# Tuning a nanobody against a calcineurin-like phosphoesterase

The target is a calcineurin-like phosphoesterase domain-containing protein from the Terrabacteria group.

Target sequence: MKILAISDIEEEYLWGNFAAEKLEGVELILSCGDLAPEYLEFLVTMTNVPLLYVHGNHDQKYDFRPPQGCVCIDGSTASVLGLRIAGLGGSMRYKEGSHMYTEEDMCRRARRLDRQIRRQGGLDVFLTHAPAAGWGDLEDRAHLGFRCFNDILERWQPDLMFHGHVHGSYVRELPTETEHDCGTRIINAFGRAETIWPREEGEKMEAKERK

Starting nanobody, numbered sequentially: QVQLVESGGALVQPGGSLRLSCAASGFTFGIFVMRWYRQAPGKEREWVAAILTRSGPTTYEDSVKGRFTISRDDARNTVYLQMNSLKPEDTAVYYCAATEQRVFRPDIYFEQKEHWGQGTQVTVSS

Backbone model:
Amino acid sequence: MKILAISDIEEEYLWGNFAAEKLEGVELILSCGDLAPEYLEFLVTMTNVPLLYVHGNHDQKYDFRPPQGCVCIDGSTASVLGLRIAGLGGSMRYKEGSHMYTEEDMCRRARRLDRQIRRQGGLDVFLTHAPAAGWGDLEDRAHLGFRCFNDILERWQPDLMFHGHVHGSYVRELPTETEHDCGTRIINAFGRAETIWPREEGEKMEAKERK
Amino acid sequence: QVQLVESGGALVQPGGSLRLSCAASGFTFGIFVMRWYRQAPGKEREWVAAILTRSGPTTYEDSVKGRFTISRDDARNTVYLQMNSLKPEDTAVYYCAATEQRVFRPDIYFEQKEHWGQGTQVTVSS
């Protein structure tokens, strides 16, 4: 299964210069948030590919203008094409508004989500906006990762975690992909990222610059 | 269960107009996108136009932009293709397609399924 993850930047490569071959073989689109709902609608219109999303901290517009044809999994699990997914959107709270959470508030959301993951029998992909604490976060308030995300990763050991929020162009030395101590591949989908699930046997993970 | 029935195909002179209809029935879940495709003799089926909702995005293949308009009537569960300034190159069987998004609760299990109509013949000839 080829998965396209998107976050934070509406890619001119896709939105302004769309061609069907650019998404050839993509079977699932996952949005990590902070994208215009019109961009998500464009992608599902042009590709006929399932699209699931969580909210970013700038997505208050979604509260009254959700993207049509896209499935919100923020605070929820989903099963699609045999893939078991769970989503937790939003960032660390730095001001008033929806889609921002204290660690304590996110931990409550994560505990509710944990019961849903148990009910679906496990987890293949964890979809978030913010990173897990210590795994691609920054030190300022807005870009702190959540510690409770590490609890989900350690408990369920999904193959993949996608997040956005942290801008890769300012941190060129940080890889776009890393491996969590529990074995989960953590992919920063800022802009876009493509990957294959499940991972083929004997395939080595390498950090590579995005195009 | 889901049925799509195209109508409105005809023989028309170059420069003429036609309106195709695609009536949809048998949906248990929501349809979120409808599309028109066409297939000329000896050619591969190609995408023509798509519509997400009544007020959502419409998109068109470049050769039909400005000549063709896709629209939807939710009350009738029908999609239209208004074809103006028709050219001999527009001669094809026109197919309607719809994507059904099937959602099962309380744990979200969902799948997408594409449904196709039987086609309607459009011939543009002197």

All structures and outcomes here are computed rather than measured, so real binding may differ.

## 1. Phe32Ile and Arg35Leu

In the binder's CDR1, Phe32 rests against target Val44 and Gly69, while Arg35 hydrogen-bonds to target Asn48 and the backbone of Val44 and Thr45. Is Phe32Ile with Arg35Leu a gain-of-binding variant?

Prediction: No, it loses binding heavily.

No reliable bound arrangement emerges. Leucine cannot replace arginine's hydrogen bonds, though either mutation could be responsible.

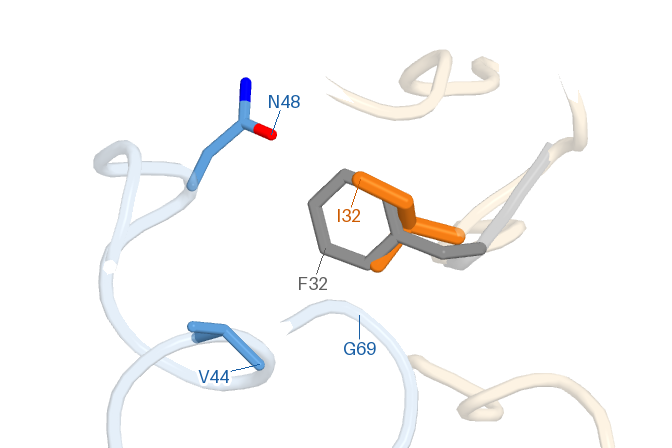
Phe32Ile overlaid on the starting pose (old side chain gray, new orange), with target Val44, Asn48 and Gly69 in blue. Each close-up shows one of several predicted models, with close polar atoms joined by dashes; the text counts only contacts that most of the models share.

## 2. Gln101Val and Tyr109Glu

In CDR3, Gln101 hydrogen-bonds to the target's Gly69 backbone, and Tyr109 grazes target Ser79. What is the binding outcome of Gln101Val with Tyr109Glu?

Prediction: Severely impaired binding.

The nanobody's placement becomes uncertain. Valine's inability to form a side-chain hydrogen bond may matter, as may the new negative charge.

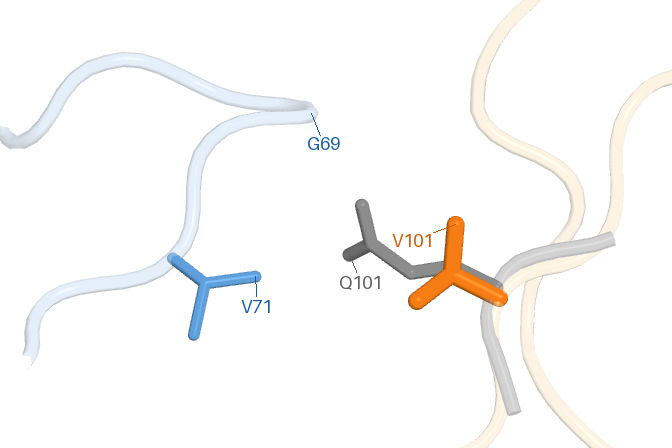
Gln101Val beside target Gly69 and Val71.

## 3. Leu52Arg

The binder's Leu52, in CDR2, lies against target Glu41. How does Leu52Arg affect the bound state?

Prediction: It is greatly destabilised.

Arginine might seem a natural partner for glutamate, yet no convincing complex forms. The site probably suits a more compact, nonpolar side chain.

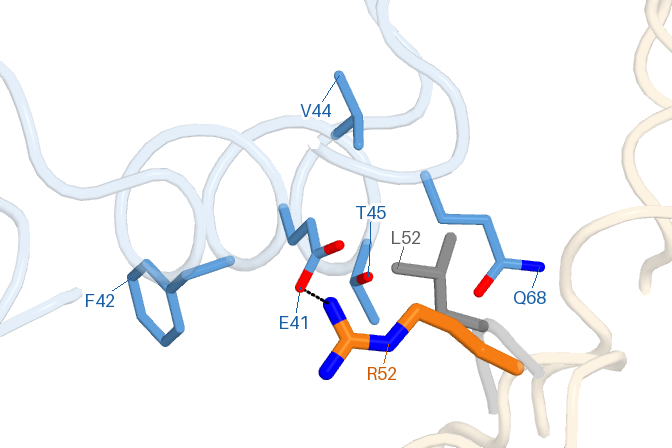
Leu52Arg among target Glu41, Val44, Thr45 and Gln68.

## 4. Arg35His and Gln101Thr

Binder Arg35 and Gln101 both reach the target's backbone, the former at Val44 and Thr45, the latter at Gly69. Does Arg35His with Gln101Thr gain binding?

Prediction: No, it suffers a large loss.

The binding geometry is unresolved. Both replacements are polar but shorter, suggesting that polarity without reach is insufficient at one or both sites.

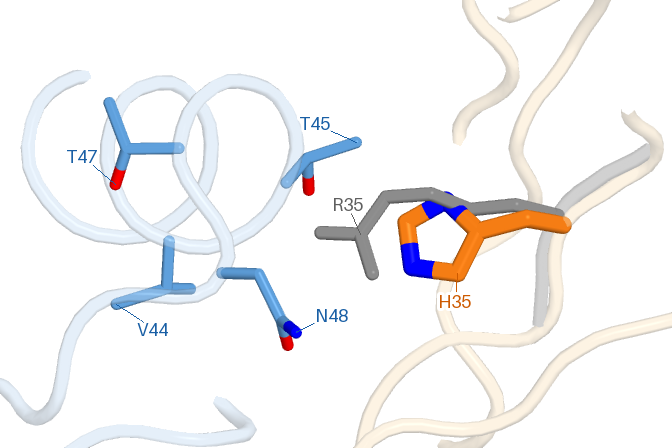
Arg35His overlaid on the starting pose, near target Val44, Thr45, Thr47 and Asn48.

## 5. Thr53Gln

Thr53 in CDR2 only brushes target Gln68. What happens to binding with Thr53Gln?

Prediction: Essentially unchanged binding.

Glutamine makes the same glancing contact, so its extra length apparently adds little. The starting design remains the current lead.

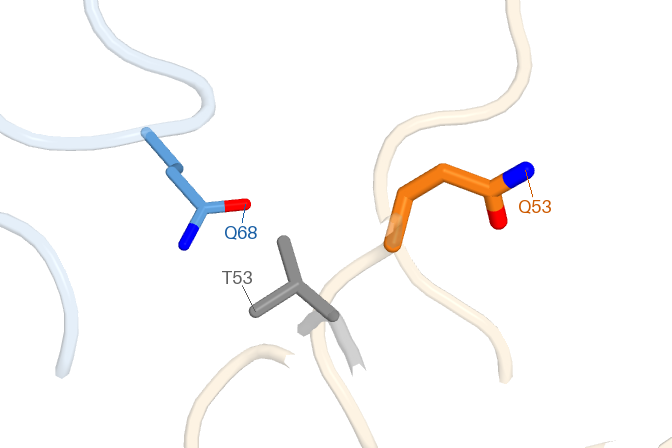
Thr53Gln next to target Gln68.

## 6. Gln112Val

Gln112 in CDR3 sits against target Pro50 and hydrogen-bonds to the Asn48 backbone. What is the impact of Gln112Val on the bound state?

Prediction: It is strongly destabilised.

This mutation alone leaves no dependable pose. Valine, short, nonpolar and branched near the backbone, probably cannot reproduce glutamine's fit.

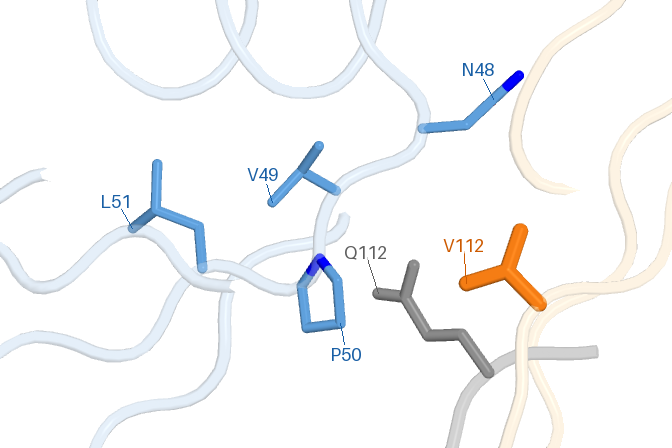
Gln112Val alongside target Asn48, Val49 and Pro50.

## 7. Pro57Tyr and Ile108Leu

Pro57 in CDR2 scarcely reaches target Glu41. Ile108 in CDR3 contacts target Ala78 and pairs backbone to backbone with Ser79. Should Pro57Tyr with Ile108Leu count as a gain-of-binding variant?

Prediction: Yes, it gains binding, and both mutations enter the current lead.

Tyr57 covers Glu41, Phe42 and Thr45 on a target helix, while Leu108 keeps isoleucine's contacts. Binder Thr59 and Phe32 gain hydrogen bonds to target Thr45 and Gln68 respectively, although binder Asp107 loses its packing against Arg119. The broad aromatic ring plausibly helps, but neither mutation is tested alone.

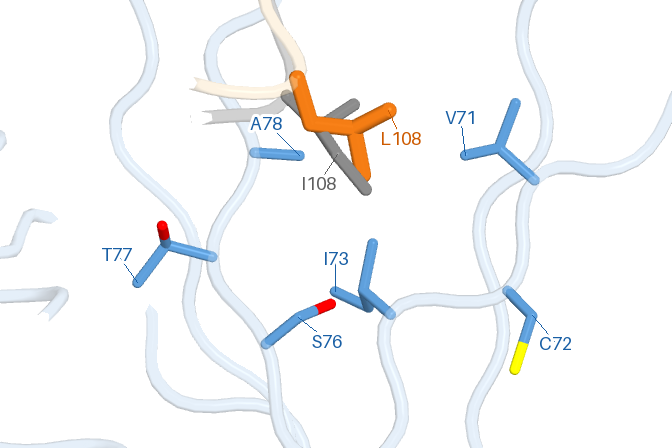
Ile108Leu near target Ile73, Thr77 and Ala78.

## 8. Tyr57Arg and Gln112Ile

Binder Tyr57 now lies across target Glu41, Phe42 and Thr45, and binder Gln112 meets Pro50. How does binding fare with Tyr57Arg and Gln112Ile?

Prediction: Greatly impaired binding.

No clear docking position survives. Losing the ring may hurt, and isoleucine branches like the valine that fails at 112.

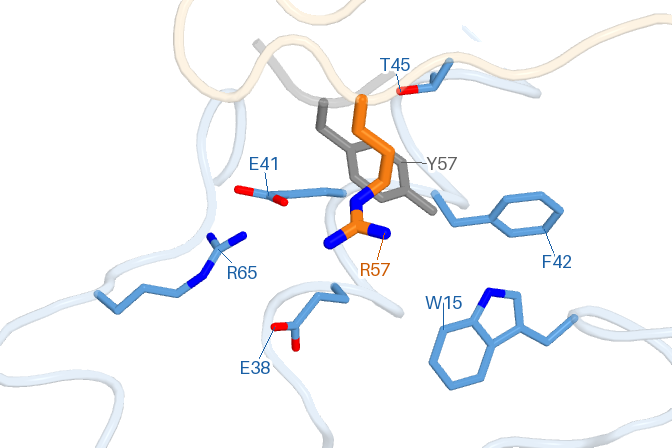
Tyr57Arg facing target Glu38, Glu41, Phe42 and Thr45.

## 9. Leu52His and Thr99Lys

Binder Leu52 nestles against target Glu41, Thr45 and Gln68, while Thr99 in CDR3 touches and hydrogen-bonds to Asn48. What do Leu52His and Thr99Lys do to the bound state?

Prediction: It is destabilised.

His52 adds a hydrogen bond to the target's Gln68 backbone, and Lys99 keeps the Asn48 bond without the packing. However, binder Arg35 loses its bond to Thr45, and binder Trp47 its contact with Met46. The larger side chains may nudge the interface out of register.

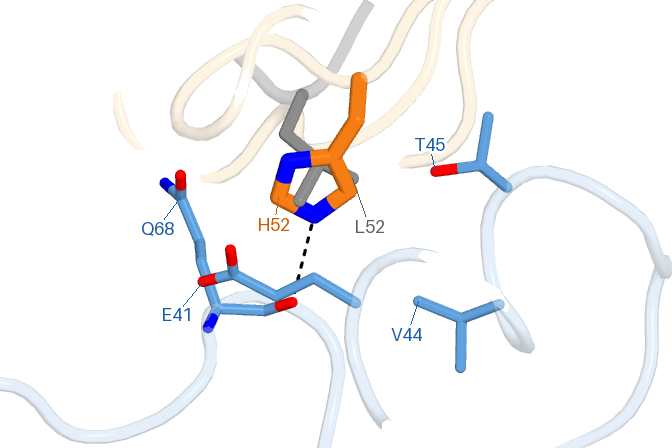
Leu52His among target Glu41, Val44, Thr45 and Gln68.

## 10. Arg35Thr and Tyr109Ile

Binder Arg35 bonds to target Val44, Thr45 and Asn48, while binder Tyr109 leans on Ser79. Is Arg35Thr with Tyr109Ile a gain-of-binding variant?

Prediction: No, binding falls sharply.

The nanobody cannot be placed reliably. Threonine is probably too short to span arginine's partners, though its effect is not isolated.

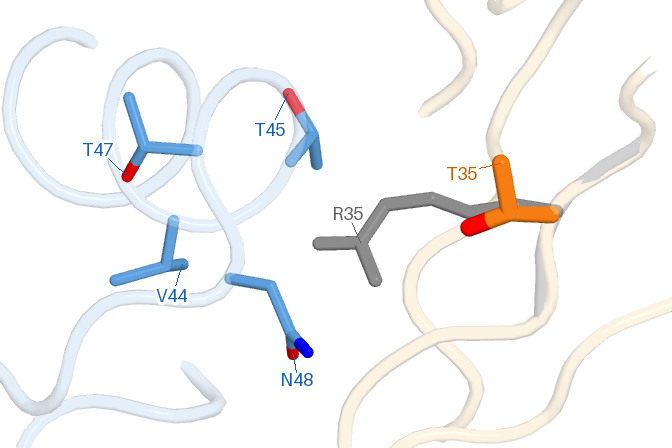
Arg35Thr overlaid on the current lead's pose, near target Val44, Thr45, Thr47 and Asn48.

## 11. Ser55Gly and Thr59Arg

In CDR2, the Ser55 backbone hydrogen-bonds to target Gln68. Thr59 bonds to target Thr45 and tucks against Phe42 and Met46. What is the binding outcome of Ser55Gly with Thr59Arg?

Prediction: Severely impaired binding.

No well-defined complex appears. Arginine may crowd the target helix, or glycine may loosen the binder's loop.

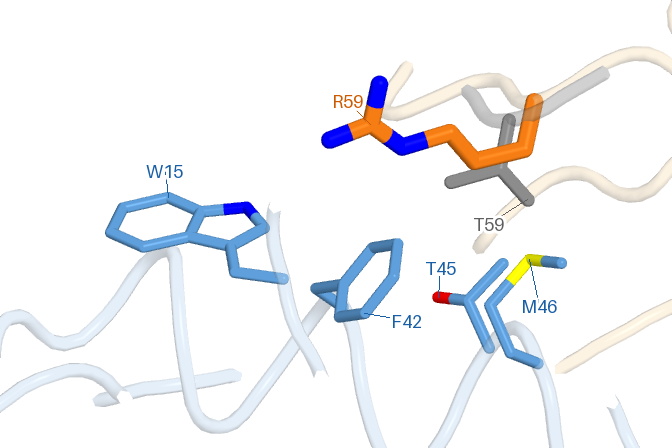
Thr59Arg beside target Trp15, Phe42, Thr45 and Met46.

## 12. Arg35Tyr and Tyr109Leu

Binder Arg35 holds the end of the target helix at Val44 and Thr45, and binder Tyr109 contacts Ser79. How do Arg35Tyr and Tyr109Leu affect the bound state?

Prediction: It is greatly destabilised.

The pose is left uncertain. Tyrosine offers bulk but lacks arginine's charge and multiple hydrogen-bond donors, a likely problem, although Leu109 could contribute.

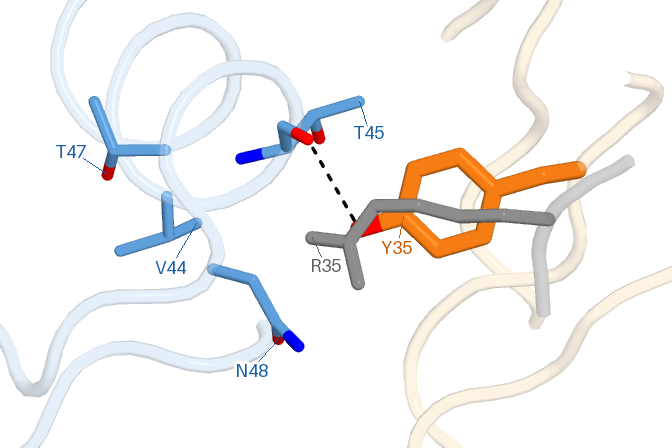
Arg35Tyr near target Val44, Thr45, Thr47 and Asn48.

## 13. Ser55Asn

Binder Ser55 engages target Gln68 through its own backbone. Does Ser55Asn gain binding?

Prediction: No, the effect is about neutral.

Asn55 keeps that bond and adds one to target Glu41, while binder Phe32 loses its bond to Gln68. These changes may cancel, and the current lead keeps serine.

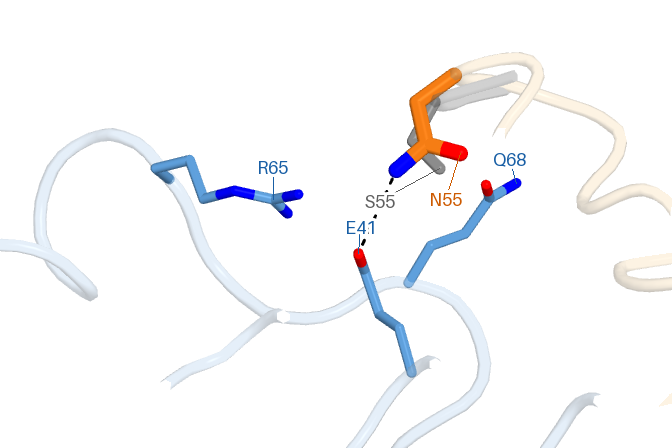
Ser55Asn with target Glu41, Arg65 and Gln68.

## 14. Arg54Tyr and Glu114Arg

Arg54 in CDR2 lies along target Gln68 and bonds to it through its own backbone. Glu114 in CDR3 hydrogen-bonds to target Asn48. What happens to binding with Arg54Tyr and Glu114Arg?

Prediction: Greatly impaired binding.

No trustworthy pose remains. Reversing the charge at 114 may upset the polar network around target Asn48, but the tyrosine could also be at fault.

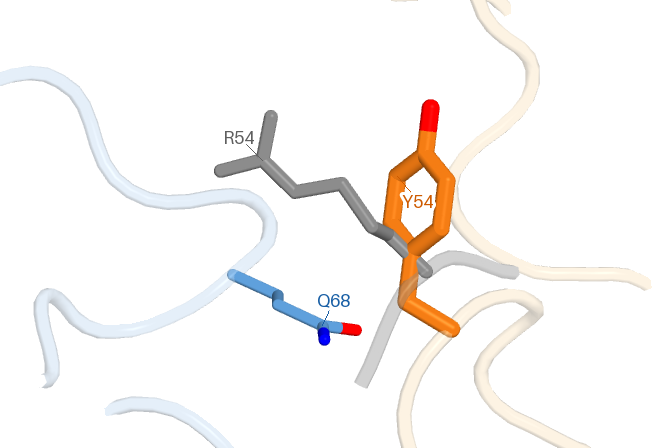
Arg54Tyr beside target Gln68.

## 15. Phe110Ile

Phe110 in CDR3 covers a hydrophobic patch of target Pro50, Leu52, Val71 and Val80, and shares a backbone hydrogen bond with Ser79. What is the impact of Phe110Ile on the bound state?

Prediction: It is stabilised, and Ile110 joins the current lead.

Isoleucine gives up Pro50 and keeps the rest, so the contacts alone do not explain the gain. Its branched shape may favour an extended backbone suited to pairing with target Ser79.

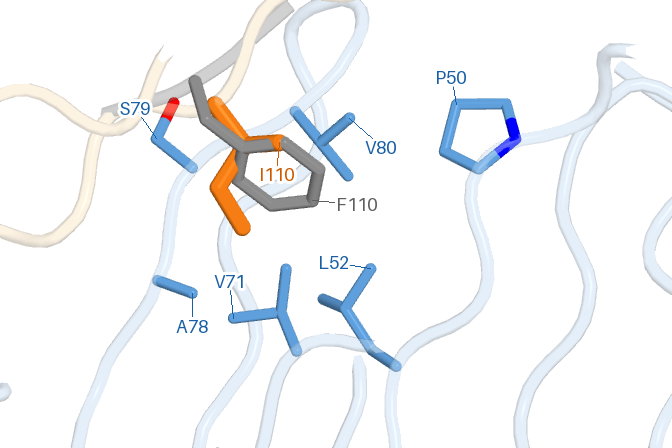
Phe110Ile among target Pro50, Leu52, Val71, Ser79 and Val80.

## 16. Ile110Phe and Glu114Leu

Binder Ile110 sits on target Leu52, Val71 and Val80, while binder Glu114 bonds to Asn48. Should Ile110Phe with Glu114Leu count as a gain-of-binding variant?

Prediction: No, it loses binding.

Phe110 keeps isoleucine's contacts and adds target Ala78, while Leu114 touches Asn48 without a hydrogen bond. Undoing the previous gain probably costs something, and the missing bond may too.

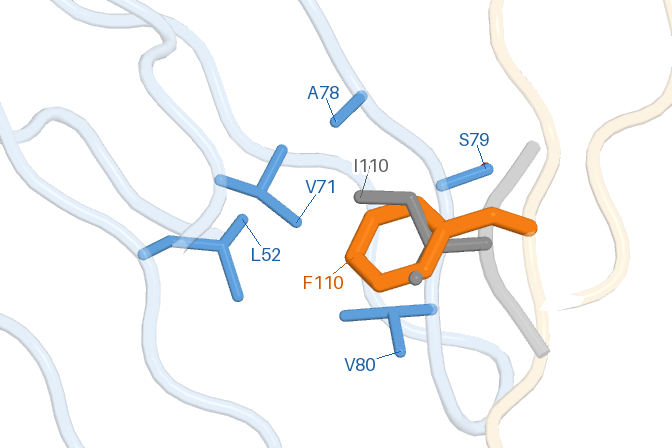
Ile110Phe among target Leu52, Val71, Ala78 and Val80.

## 17. Arg35Met and Arg54His

Binder Arg35 now bonds to target Asn48 and the backbone of Val44, Thr45 and Thr47. Binder Arg54 still contacts Gln68. What do Arg35Met and Arg54His do to the bound state?

Prediction: It is strongly destabilised.

No credible complex emerges. Methionine is long but cannot donate those hydrogen bonds, a plausible cause, though His54 is not ruled out.

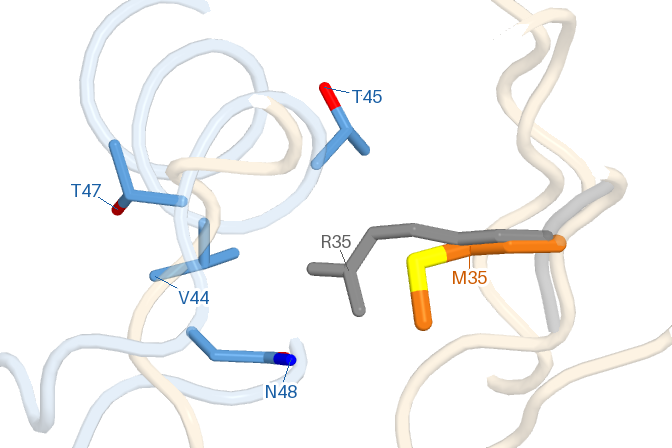
Arg35Met overlaid on the current lead's pose, near target Val44, Thr45, Thr47 and Asn48.

## 18. Val103Ile and Tyr109Ile

In CDR3, Val103 just skims target Val71, and Tyr109 rests on target Ser79. What is the binding outcome of Val103Ile with Tyr109Ile?

Prediction: Improved binding, and both mutations are kept.

Ile103 settles against Val71, while Ile109 largely withdraws from Ser79. Better hydrophobic packing may explain the gain, though either mutation could contribute. Tolerance of Ile109 here also points to Arg35Thr as the likelier problem in trial 10.

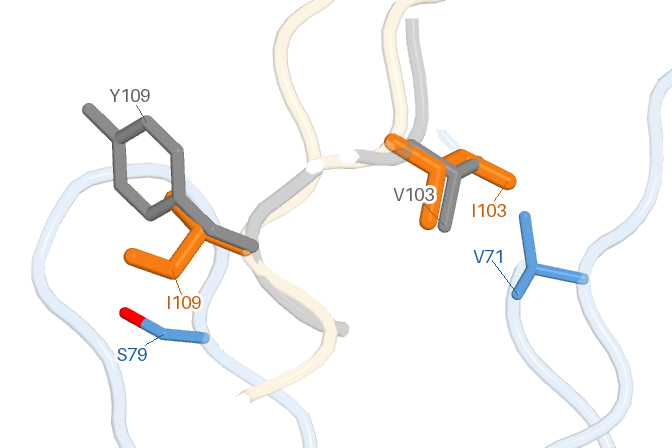
Val103Ile and Tyr109Ile with target Val71 and Ser79.

## What this target wants

The best design combines Pro57Tyr, Val103Ile, Ile108Leu, Tyr109Ile and Phe110Ile, and is predicted to bind far better than the start.

Final sequence: QVQLVESGGALVQPGGSLRLSCAASGFTFGIFVMRWYRQAPGKEREWVAAILTRSGYTTYEDSVKGRFTISRDDARNTVYLQMNSLKPEDTAVYYCAATEQRIFRPDLIIEQKEHWGQGTQVTVSS

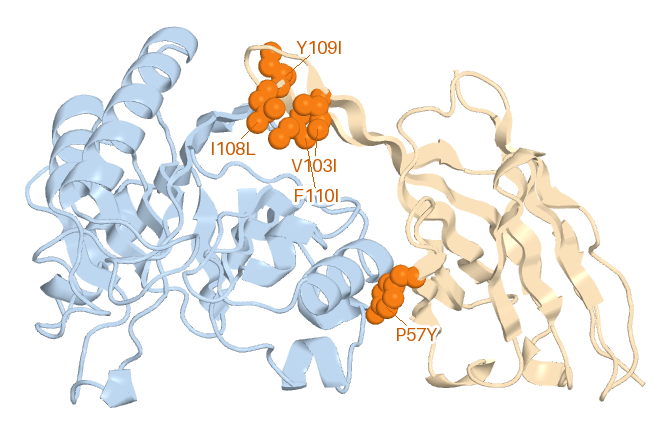
The final complex, with the target pale blue, the binder pale orange and the mutated side chains as orange spheres.

The predictions favour a polar centre, with binder Arg35 bonding to the target backbone at Val44, Thr45 and Thr47. Every variant replacing it fares far worse, although each carries a second mutation. Nearby, binder Thr99 and Glu114 bond to target Asn48, binder Gln101 reaches Gly69, and binder Gln112 meets Pro50.

Along the target helix from Glu41 to Met46, they favour uncharged CDR2 side chains: nonpolar Leu52, aromatic Tyr57 and small Thr59. In CDR3, they favour aliphatic Ile103, Leu108 and Ile110 over the target patch of Leu52, Val71, Ala78 and Val80, with backbone pairing to Ser79 preserved.

They argue against arginine at binder position 52 and valine at 112, and less directly against arginine at 57, 59 or 114. An extra hydrogen bond brings no predicted gain in the trials where other bonds give way.